The target is fatty acid-binding protein 2-like from Schistocerca, a member of a family of small lipid carriers. Its site combines a helical region, where nonpolar and charged side chains sit close together, with neighbouring strands and acidic loops.

Target sequence: MVKQFSGKKYELDVASQENMDAFLEAAGIAEADRRKEILGHNMTIGVTVNGDEYTFSLEAAGRKFDTKCKLDEEFDETLWDTTTRSKYSVKGGDTVVHWSRYPDGKVITSETKYSADKALQTITLGDVVAKKTFKAK

Starting minibinder, 63 residues: MSEAERQIRELLERHNDAEGERMFAEFMAETEAASGPPSDEELARFLRRLQRFFAIKDAFAGQ

Structure prediction before any mutation:
Amino acid sequence: MVKQFSGKKYELDVASQENMDAFLEAAGIAEADRRKEILGHNMTIGVTVNGDEYTFSLEAAGRKFDTKCKLDEEFDETLWDTTTRSKYSVKGGDTVVHWSRYPDGKVITSETKYSADKALQTITLGDVVAKKTFKAK
Amino acid sequence: MSEAERQIRELLERHNDAEGERMFAEFMAETEAASGPPSDEELARFLRRLQRFFAIKDAFAGQ
Repeated sequence: MVKQFSGKKYELDVASQENMDAFLEAAGIAEADRRKEILGHNMTIGVTVNGDEYTFSLEAAGRKFDTKCKLDEEFDETLWDTTTRSKYSVKGGDTVVHWSRYPDGKVITSETKYSADKALQTITLGDVVAKKTFKAK
Repeated sequence: MSEAERQIRELLERHNDAEGERMFAEFMAETEAASGPPSDEELARFLRRLQRFFAIKDAFAGQ
């Protein structure tokens, strides 16, 4: 299911973003000019599957991050200099669920539904729900 | 200074981000006005908030 999309890359359709300004504000980015700048940046995601090991890739603003983990197990995930308590899961055969708890206790979750031509992502913090679409490269 | 304050200052220096510095300055001023110099617990809570701020910035802006 998700394995059939292993190795594919998906690039953010910047114009597809919905409610991401409200999400960034809730996540702690208080200045509107700052949120607008962030929302203009491109992003590429992907998943690679090797047996029971999953590699979740993120490329943003010239930086590349790979996270290797097993599904359904909590682990410490580091993105630059912040560590979250994280877990990746798959539901419905095609949807990657990412749960992350930040040091201050805030929880961000995402669901990314993969297909051959796109990945549909919903991101949630508390009551704030945002959406974006990535197109296959 | 406390470990939390040391970590706050190190994080701010590493990121060199004007918004992050304003957040800390505002925290210090508001806390001082309300109850005096921040406690270690107040500093630790602010540090955790600042960590999330930079984590979100880095995930979407890459610095």

The binder's third helix supplies most of the starting interface, while its first two helices form salt bridges with target Asp81, Glu31 and Arg34. All structures and binding effects described here come from computation rather than experiment. Each candidate carries mutations in the binder and is compared with the reference, the best design so far.

## Candidate 1: Ala59 to Arg

The binder with Ala59 to Arg is predicted to outbind the starting design by a wide margin. Alanine, on the third helix, only grazes the target. Arginine reaches target Leu79, Thr84 and Tyr102, and hydrogen-bonds to Thr82 and the backbone of Glu77. Its long side chain probably fills unused space while finding polar partners for its tip. This candidate becomes the reference.

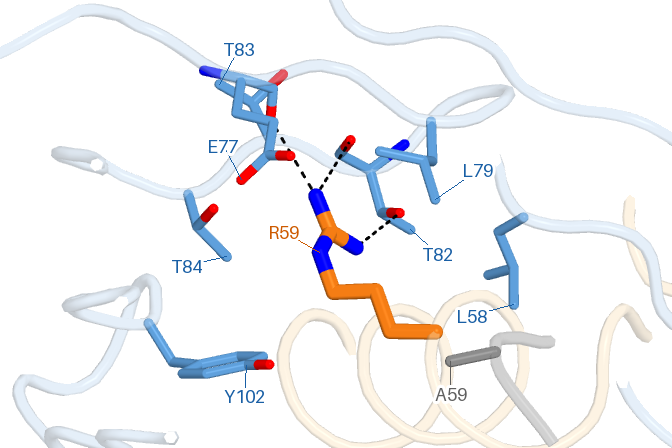
Ala59 to Arg, with the old side chain in gray, the new in orange, and target residues including Glu77, Leu79, Thr82 and Tyr102 in blue. Here and below, any dashes link polar atoms that lie close in one sampled model; the description keeps to bonds found in a majority of the models.

## Candidate 2: Asp58 to Ala

If the binder is given Asp58 to Ala, it is expected to bind the target worse. The aspartate, also on the third helix, rests against target Trp80 and hydrogen-bonds to Thr82. Alanine touches only target Leu79, which apparently does not repay those losses. The reference stands.

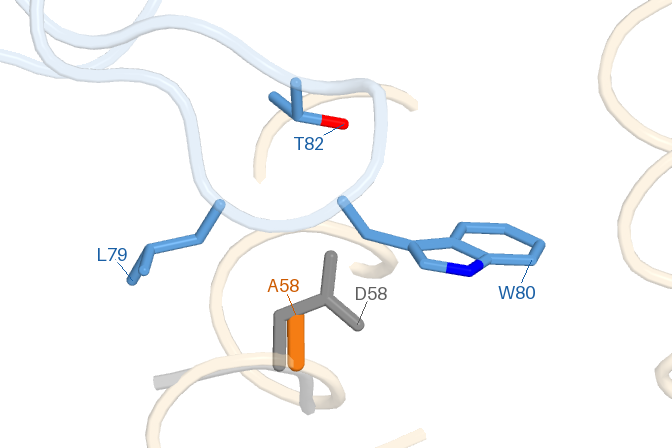
Asp58 to Ala beside target Leu79, Trp80 and Thr82.

## Candidate 3: Arg59 to Leu

After Arg59 to Leu, the predicted affinity is far lower, and the mutation is dropped. No reliable bound arrangement emerges, so the new contacts are unknown. Leucine cannot reproduce arginine's side-chain hydrogen bonding near target Glu77 and Thr82, which suggests that nonpolar bulk alone is insufficient here.

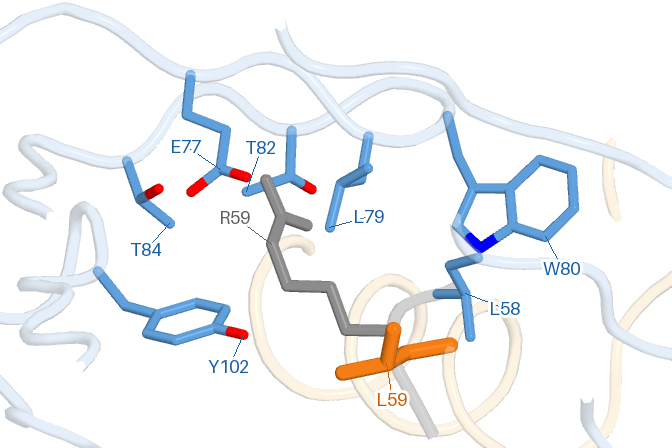
Arg59 to Leu among target Glu77, Leu79, Thr82 and Tyr102.

## Candidate 4: Gln51 to Phe

Once Gln51 to Phe is introduced, the modelled interaction weakens greatly. Glutamine, on the third helix, lies against Pro103 in a target loop. With phenylalanine the binder cannot be placed with confidence, so whether size or lost polarity is responsible remains open. Glutamine stays.

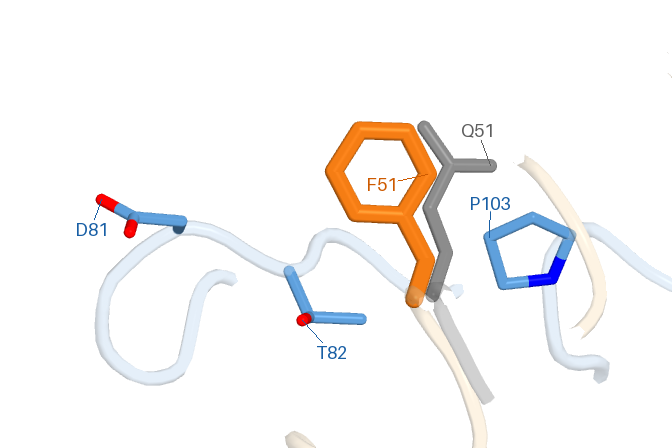
Gln51 to Phe near target Asp81, Thr82 and Pro103.

## Candidate 5: Phe60 to Leu

For Phe60 to Leu, the computed effect on binding is strongly unfavorable. The ring, near the end of the third helix, nestles against target Phe23, Leu24 and Ile123, whereas leucine only brushes Leu24, Met43 and Lys132. The smaller side chain probably underfills this hydrophobic pocket, and phenylalanine is retained.

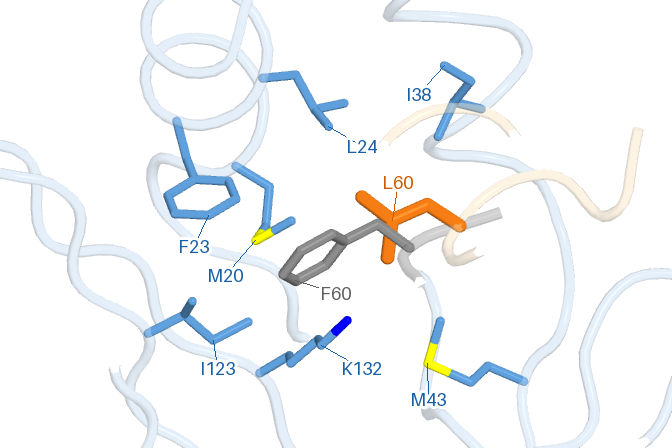
Phe60 to Leu among target Phe23, Leu24, Met43 and Ile123.

## Candidate 6: Lys57 to Phe

The binder with Lys57 to Phe is predicted to fall far short of the reference. Lysine, on the third helix, lies against target Arg34 despite their like charges. Phenylalanine removes that charge but yields no dependable model of the complex. A rigid ring may be hard to accommodate here, and the mutation is set aside.

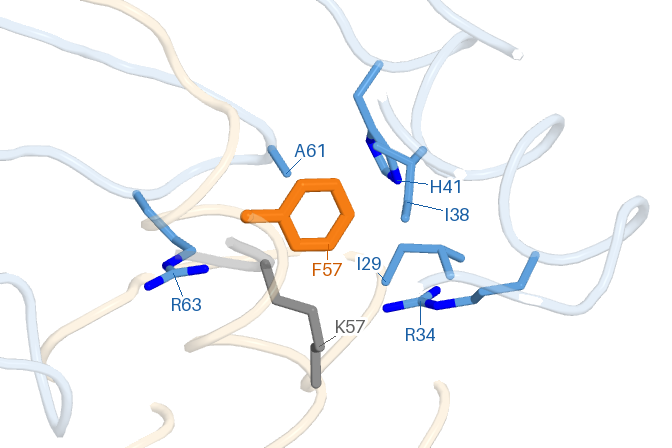
Lys57 to Phe near target Ile29, Arg34 and Ile38.

## Candidate 7: Arg48 to Glu

Given Arg48 to Glu, the binder is expected to bind less well. Both side chains reach from the third helix to target Pro103 and Asp104, so the partners are unchanged. The likely cost is electrostatic, since a negative charge replaces a positive one beside an aspartate. Arginine stays.

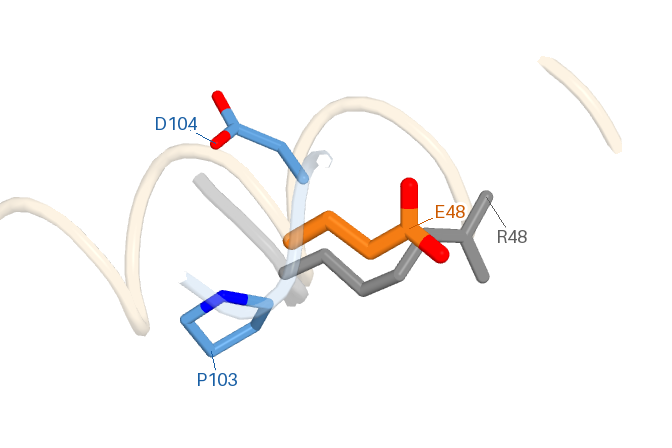
Arg48 to Glu beside target Pro103 and Asp104.

## Candidate 8: Gln51 to Ile

After Gln51 to Ile, the computed affinity is much lower, and the reference holds. As with phenylalanine, the bound position is uncertain. Two differently shaped nonpolar residues fare poorly, hinting that polarity matters, although glutamine's contact with target Pro103 does not explain so large a loss.

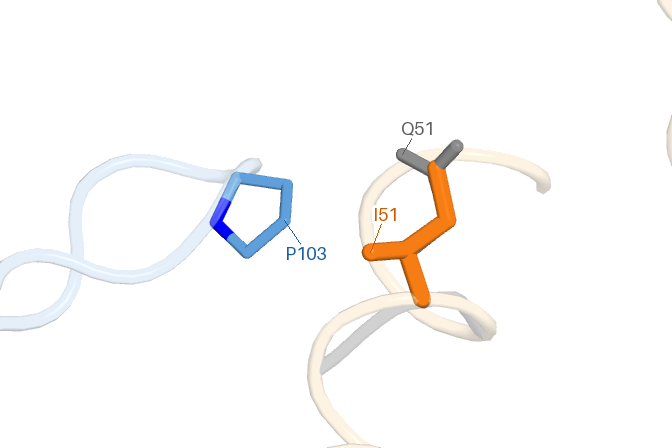
Gln51 to Ile near target Pro103, with the variant laid onto the earlier design's pose.

## Candidate 9: Lys57 to Leu

Once Lys57 to Leu is introduced, the predicted interaction strengthens. Leucine keeps the contact with target Arg34, without the like charge, and also reaches Ile29. Since phenylalanine was uncharged too, relief from repulsion seems to help only when the replacement fits. This candidate becomes the reference.

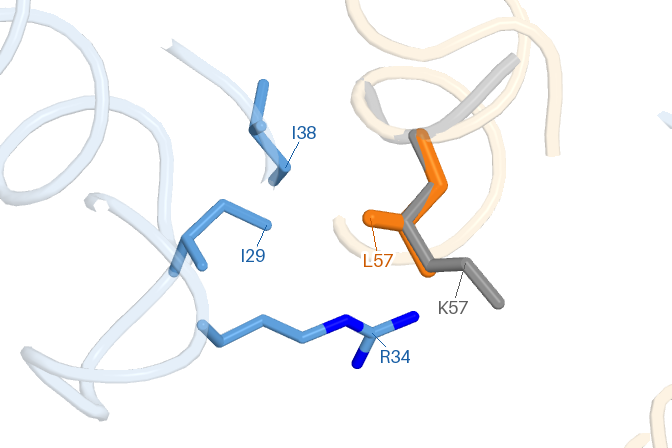
Lys57 to Leu beside target Ile29, Arg34 and Ile38.

## Candidate 10: Arg52 to Thr and Asp58 to Ala

For Arg52 to Thr together with Asp58 to Ala, the predicted effect is favorable, and both third-helix mutations enter the reference. Binder Arg52 forms a salt bridge with target Asp104 but sits near the positive Lys106. Threonine avoids that repulsion and hydrogen-bonds to the side chain and backbone of Asp104. Alanine again gives up the hydrogen bond to target Thr82, while binder Arg59 trades its hydrogen bonds for a salt bridge with target Glu77. Because Asp58 to Ala alone was unfavorable in an earlier background, threonine plausibly drives the gain, but it is not tested separately.

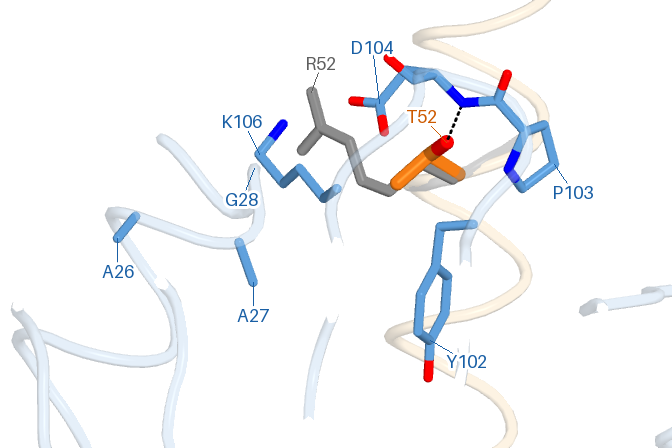
Arg52 to Thr among target Ala27, Tyr102, Asp104 and Lys106.

## Candidate 11: Arg14 to Lys and Ala58 to Glu

The binder with Arg14 to Lys and Ala58 to Glu roughly matches the reference in predicted binding. Lysine preserves the first helix's salt bridge with target Asp81. Glutamate adds hydrogen bonds along target Trp80, Asp81 and Thr82, but brings its charge close to Asp81, which may cancel the benefit. Neither mutation is kept.

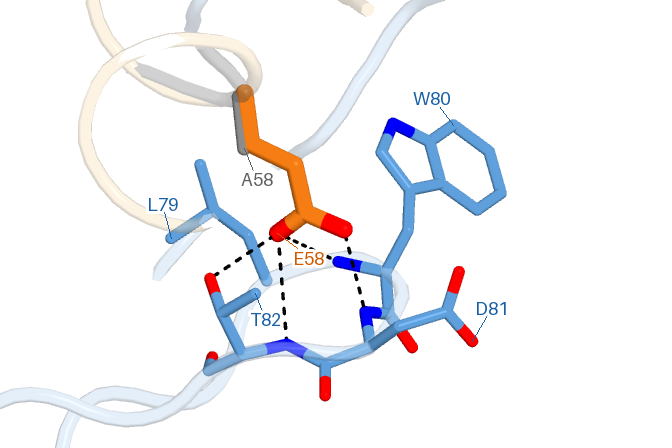
Ala58 to Glu beside target Leu79, Trp80, Asp81 and Thr82.

## Candidate 12: Arg48 to Trp and Gln63 to Leu

If the binder is given Arg48 to Trp and Gln63 to Leu, it is expected to bind far worse. The whole binder shifts. Its position 48 leaves target Pro103 and Asp104 for the region around Glu31 and Arg34, and its terminal residue exchanges a hydrogen bond to target Arg34 for contact with Phe23. The loss cannot be assigned to either mutation, and both are dropped.

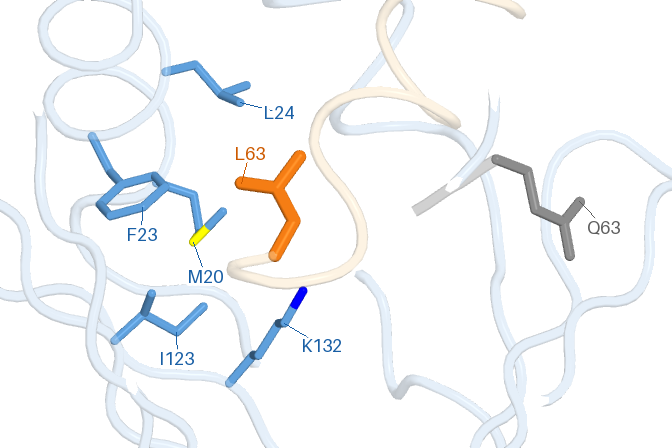
Gln63 to Leu near target Phe23, Leu24 and Ile123, with the old binder laid onto the new pose.

## Candidate 13: Glu19 to Asp

After Glu19 to Asp, the modelled affinity is lower. Glutamate, on the second helix, pairs with target Arg34 and hydrogen-bonds to the backbone of Ala30 and Glu31. Aspartate keeps only the salt bridge, and binder Arg22 loses its pairing with target Glu31. With charge conserved, shorter reach is the probable cause. Glutamate stays.

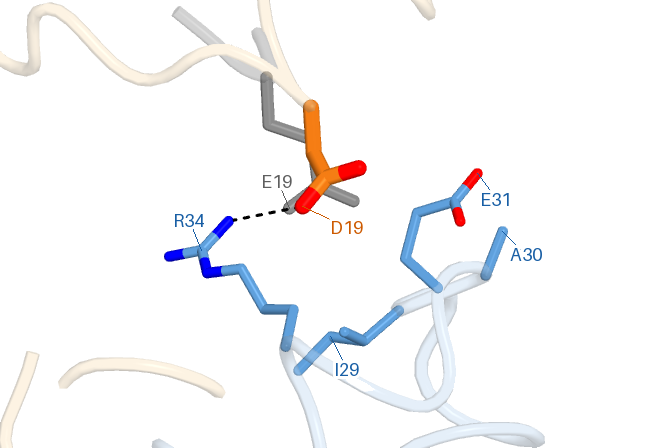
Glu19 to Asp beside target Ala30, Glu31 and Arg34.

## Candidate 14: Phe54 to Arg

Once Phe54 to Arg is introduced, the computed interaction weakens. Phenylalanine, on the third helix, makes only glancing contact with target Thr82, whereas arginine brings a positive charge near target Arg34. Repulsion may explain the loss, though the ring could also support the binder's own fold. The reference is unchanged.

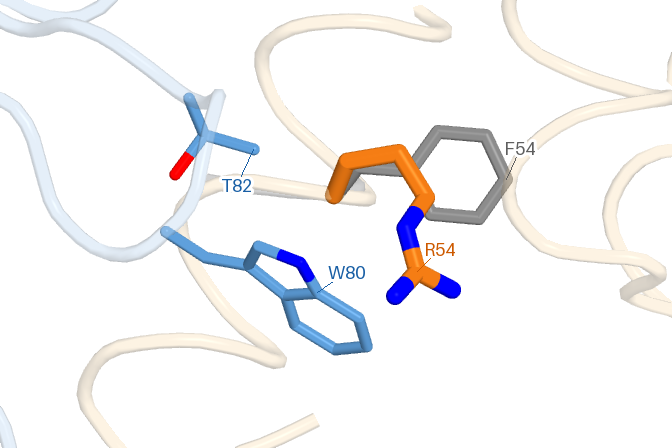
Phe54 to Arg near target Trp80 and Thr82.

## Candidate 15: Ala58 to Ile

For Ala58 to Ile, the predicted effect is about neutral. Isoleucine keeps alanine's contact with target Leu79 and extends to Phe65, Trp80 and Thr82. The contacts do not explain why this brings no gain, a reminder that more packing need not improve a design. Alanine is retained.

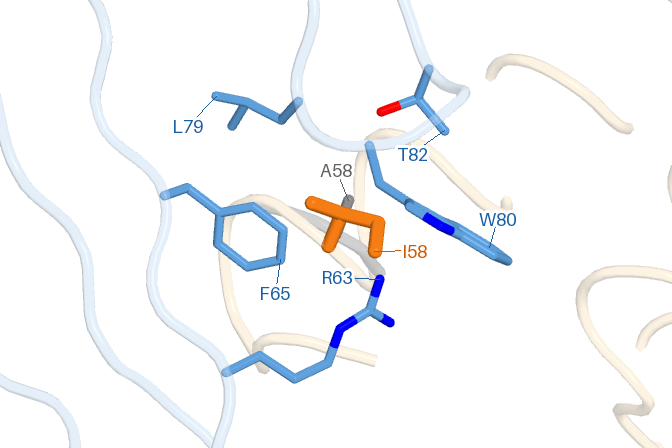
Ala58 to Ile among target Phe65, Leu79, Trp80 and Thr82.

## Candidate 16: Glu13 to Ala and Leu57 to Gln

The binder with Glu13 to Ala and Leu57 to Gln is predicted to bind about as well as the reference. Position 13, on the first helix, has no lasting target contact in either form. Glutamine still touches target Ile29 and hydrogen-bonds to Arg34, suggesting that position 57 accepts an uncharged, medium-sized side chain, polar or not. Neither mutation is carried forward.

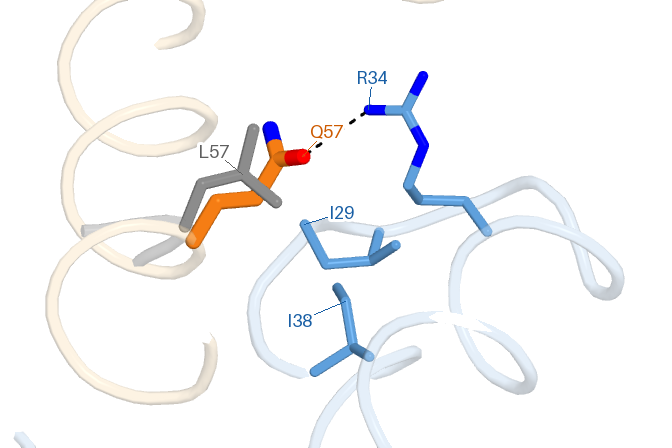
Leu57 to Gln beside target Ile29, Arg34 and Ile38.

## Candidate 17: Arg22 to Lys and Thr52 to Asn

Given Arg22 to Lys and Thr52 to Asn, the binder is expected to bind worse. Lysine maintains the second helix's salt bridge with target Glu31. Asparagine hydrogen-bonds to the backbone of target Ala27 but lacks threonine's bonds to Asp104. That exchange is a plausible cause, although the mutations are not separated. Both are dropped.

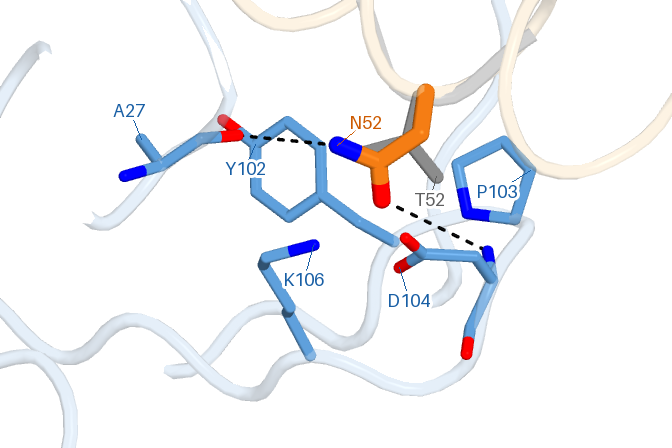
Thr52 to Asn among target Ala27, Tyr102, Pro103 and Asp104.

## Candidate 18: Phe53 to Glu and Ala58 to Tyr

After Phe53 to Glu and Ala58 to Tyr, both on the third helix, the predicted affinity is far lower. Glutamate puts a charge against nonpolar target Ile29, where the ring previously lay. Tyrosine extends beyond target Leu79 to Arg63 and Phe65, and binder Glu19 loses its hydrogen bonds to the target backbone. Either mutation could be responsible, and neither is kept.

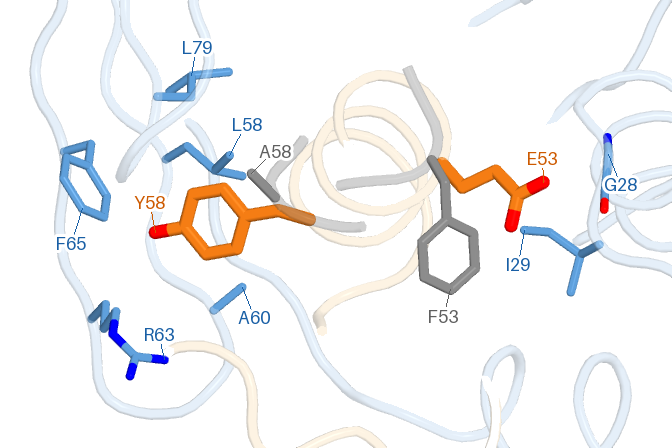
Ala58 to Tyr and Phe53 to Glu with target Ile29, Arg63, Phe65 and Leu79.

## What the target wants from a binder

The best design overall is candidate 10, which carries Arg52 to Thr, Lys57 to Leu, Asp58 to Ala and Ala59 to Arg. Its interface is modelled with confidence, and it is predicted to bind far better than the start.

Final sequence: MSEAERQIRELLERHNDAEGERMFAEFMAETEAASGPPSDEELARFLRRLQTFFAILARFAGQ

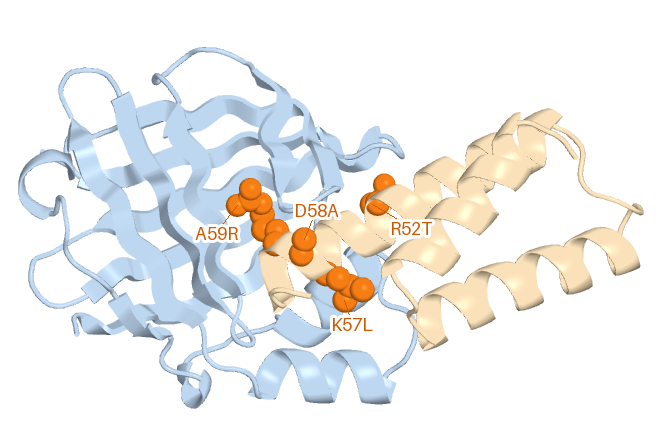
The final complex, with the target in pale blue, the binder in pale orange and the side chains that differ from the start as orange spheres.

The predictions favor an interface carried by the binder's third helix, with arginine at 59 reaching toward target Glu77 and phenylalanine at 60 against target Phe23 and Ile123. Facing the target loop around Pro103 and Asp104, they favor arginine at 48, glutamine at 51 and, on evidence from paired mutations, threonine at 52. Position 57 suits a medium-sized, uncharged residue beside target Arg34. Position 58 is more permissive, accepting alanine, isoleucine and probably glutamate in the final background. On the second helix, position 19 benefits from the full length of glutamate.

The predictions disfavor positive charge near target Arg34, an acid at binder position 48, and shorter side chains at 19, 59 or 60. They also argue against adding hydrophobic bulk indiscriminately, particularly phenylalanine or isoleucine at 51 and phenylalanine at 57.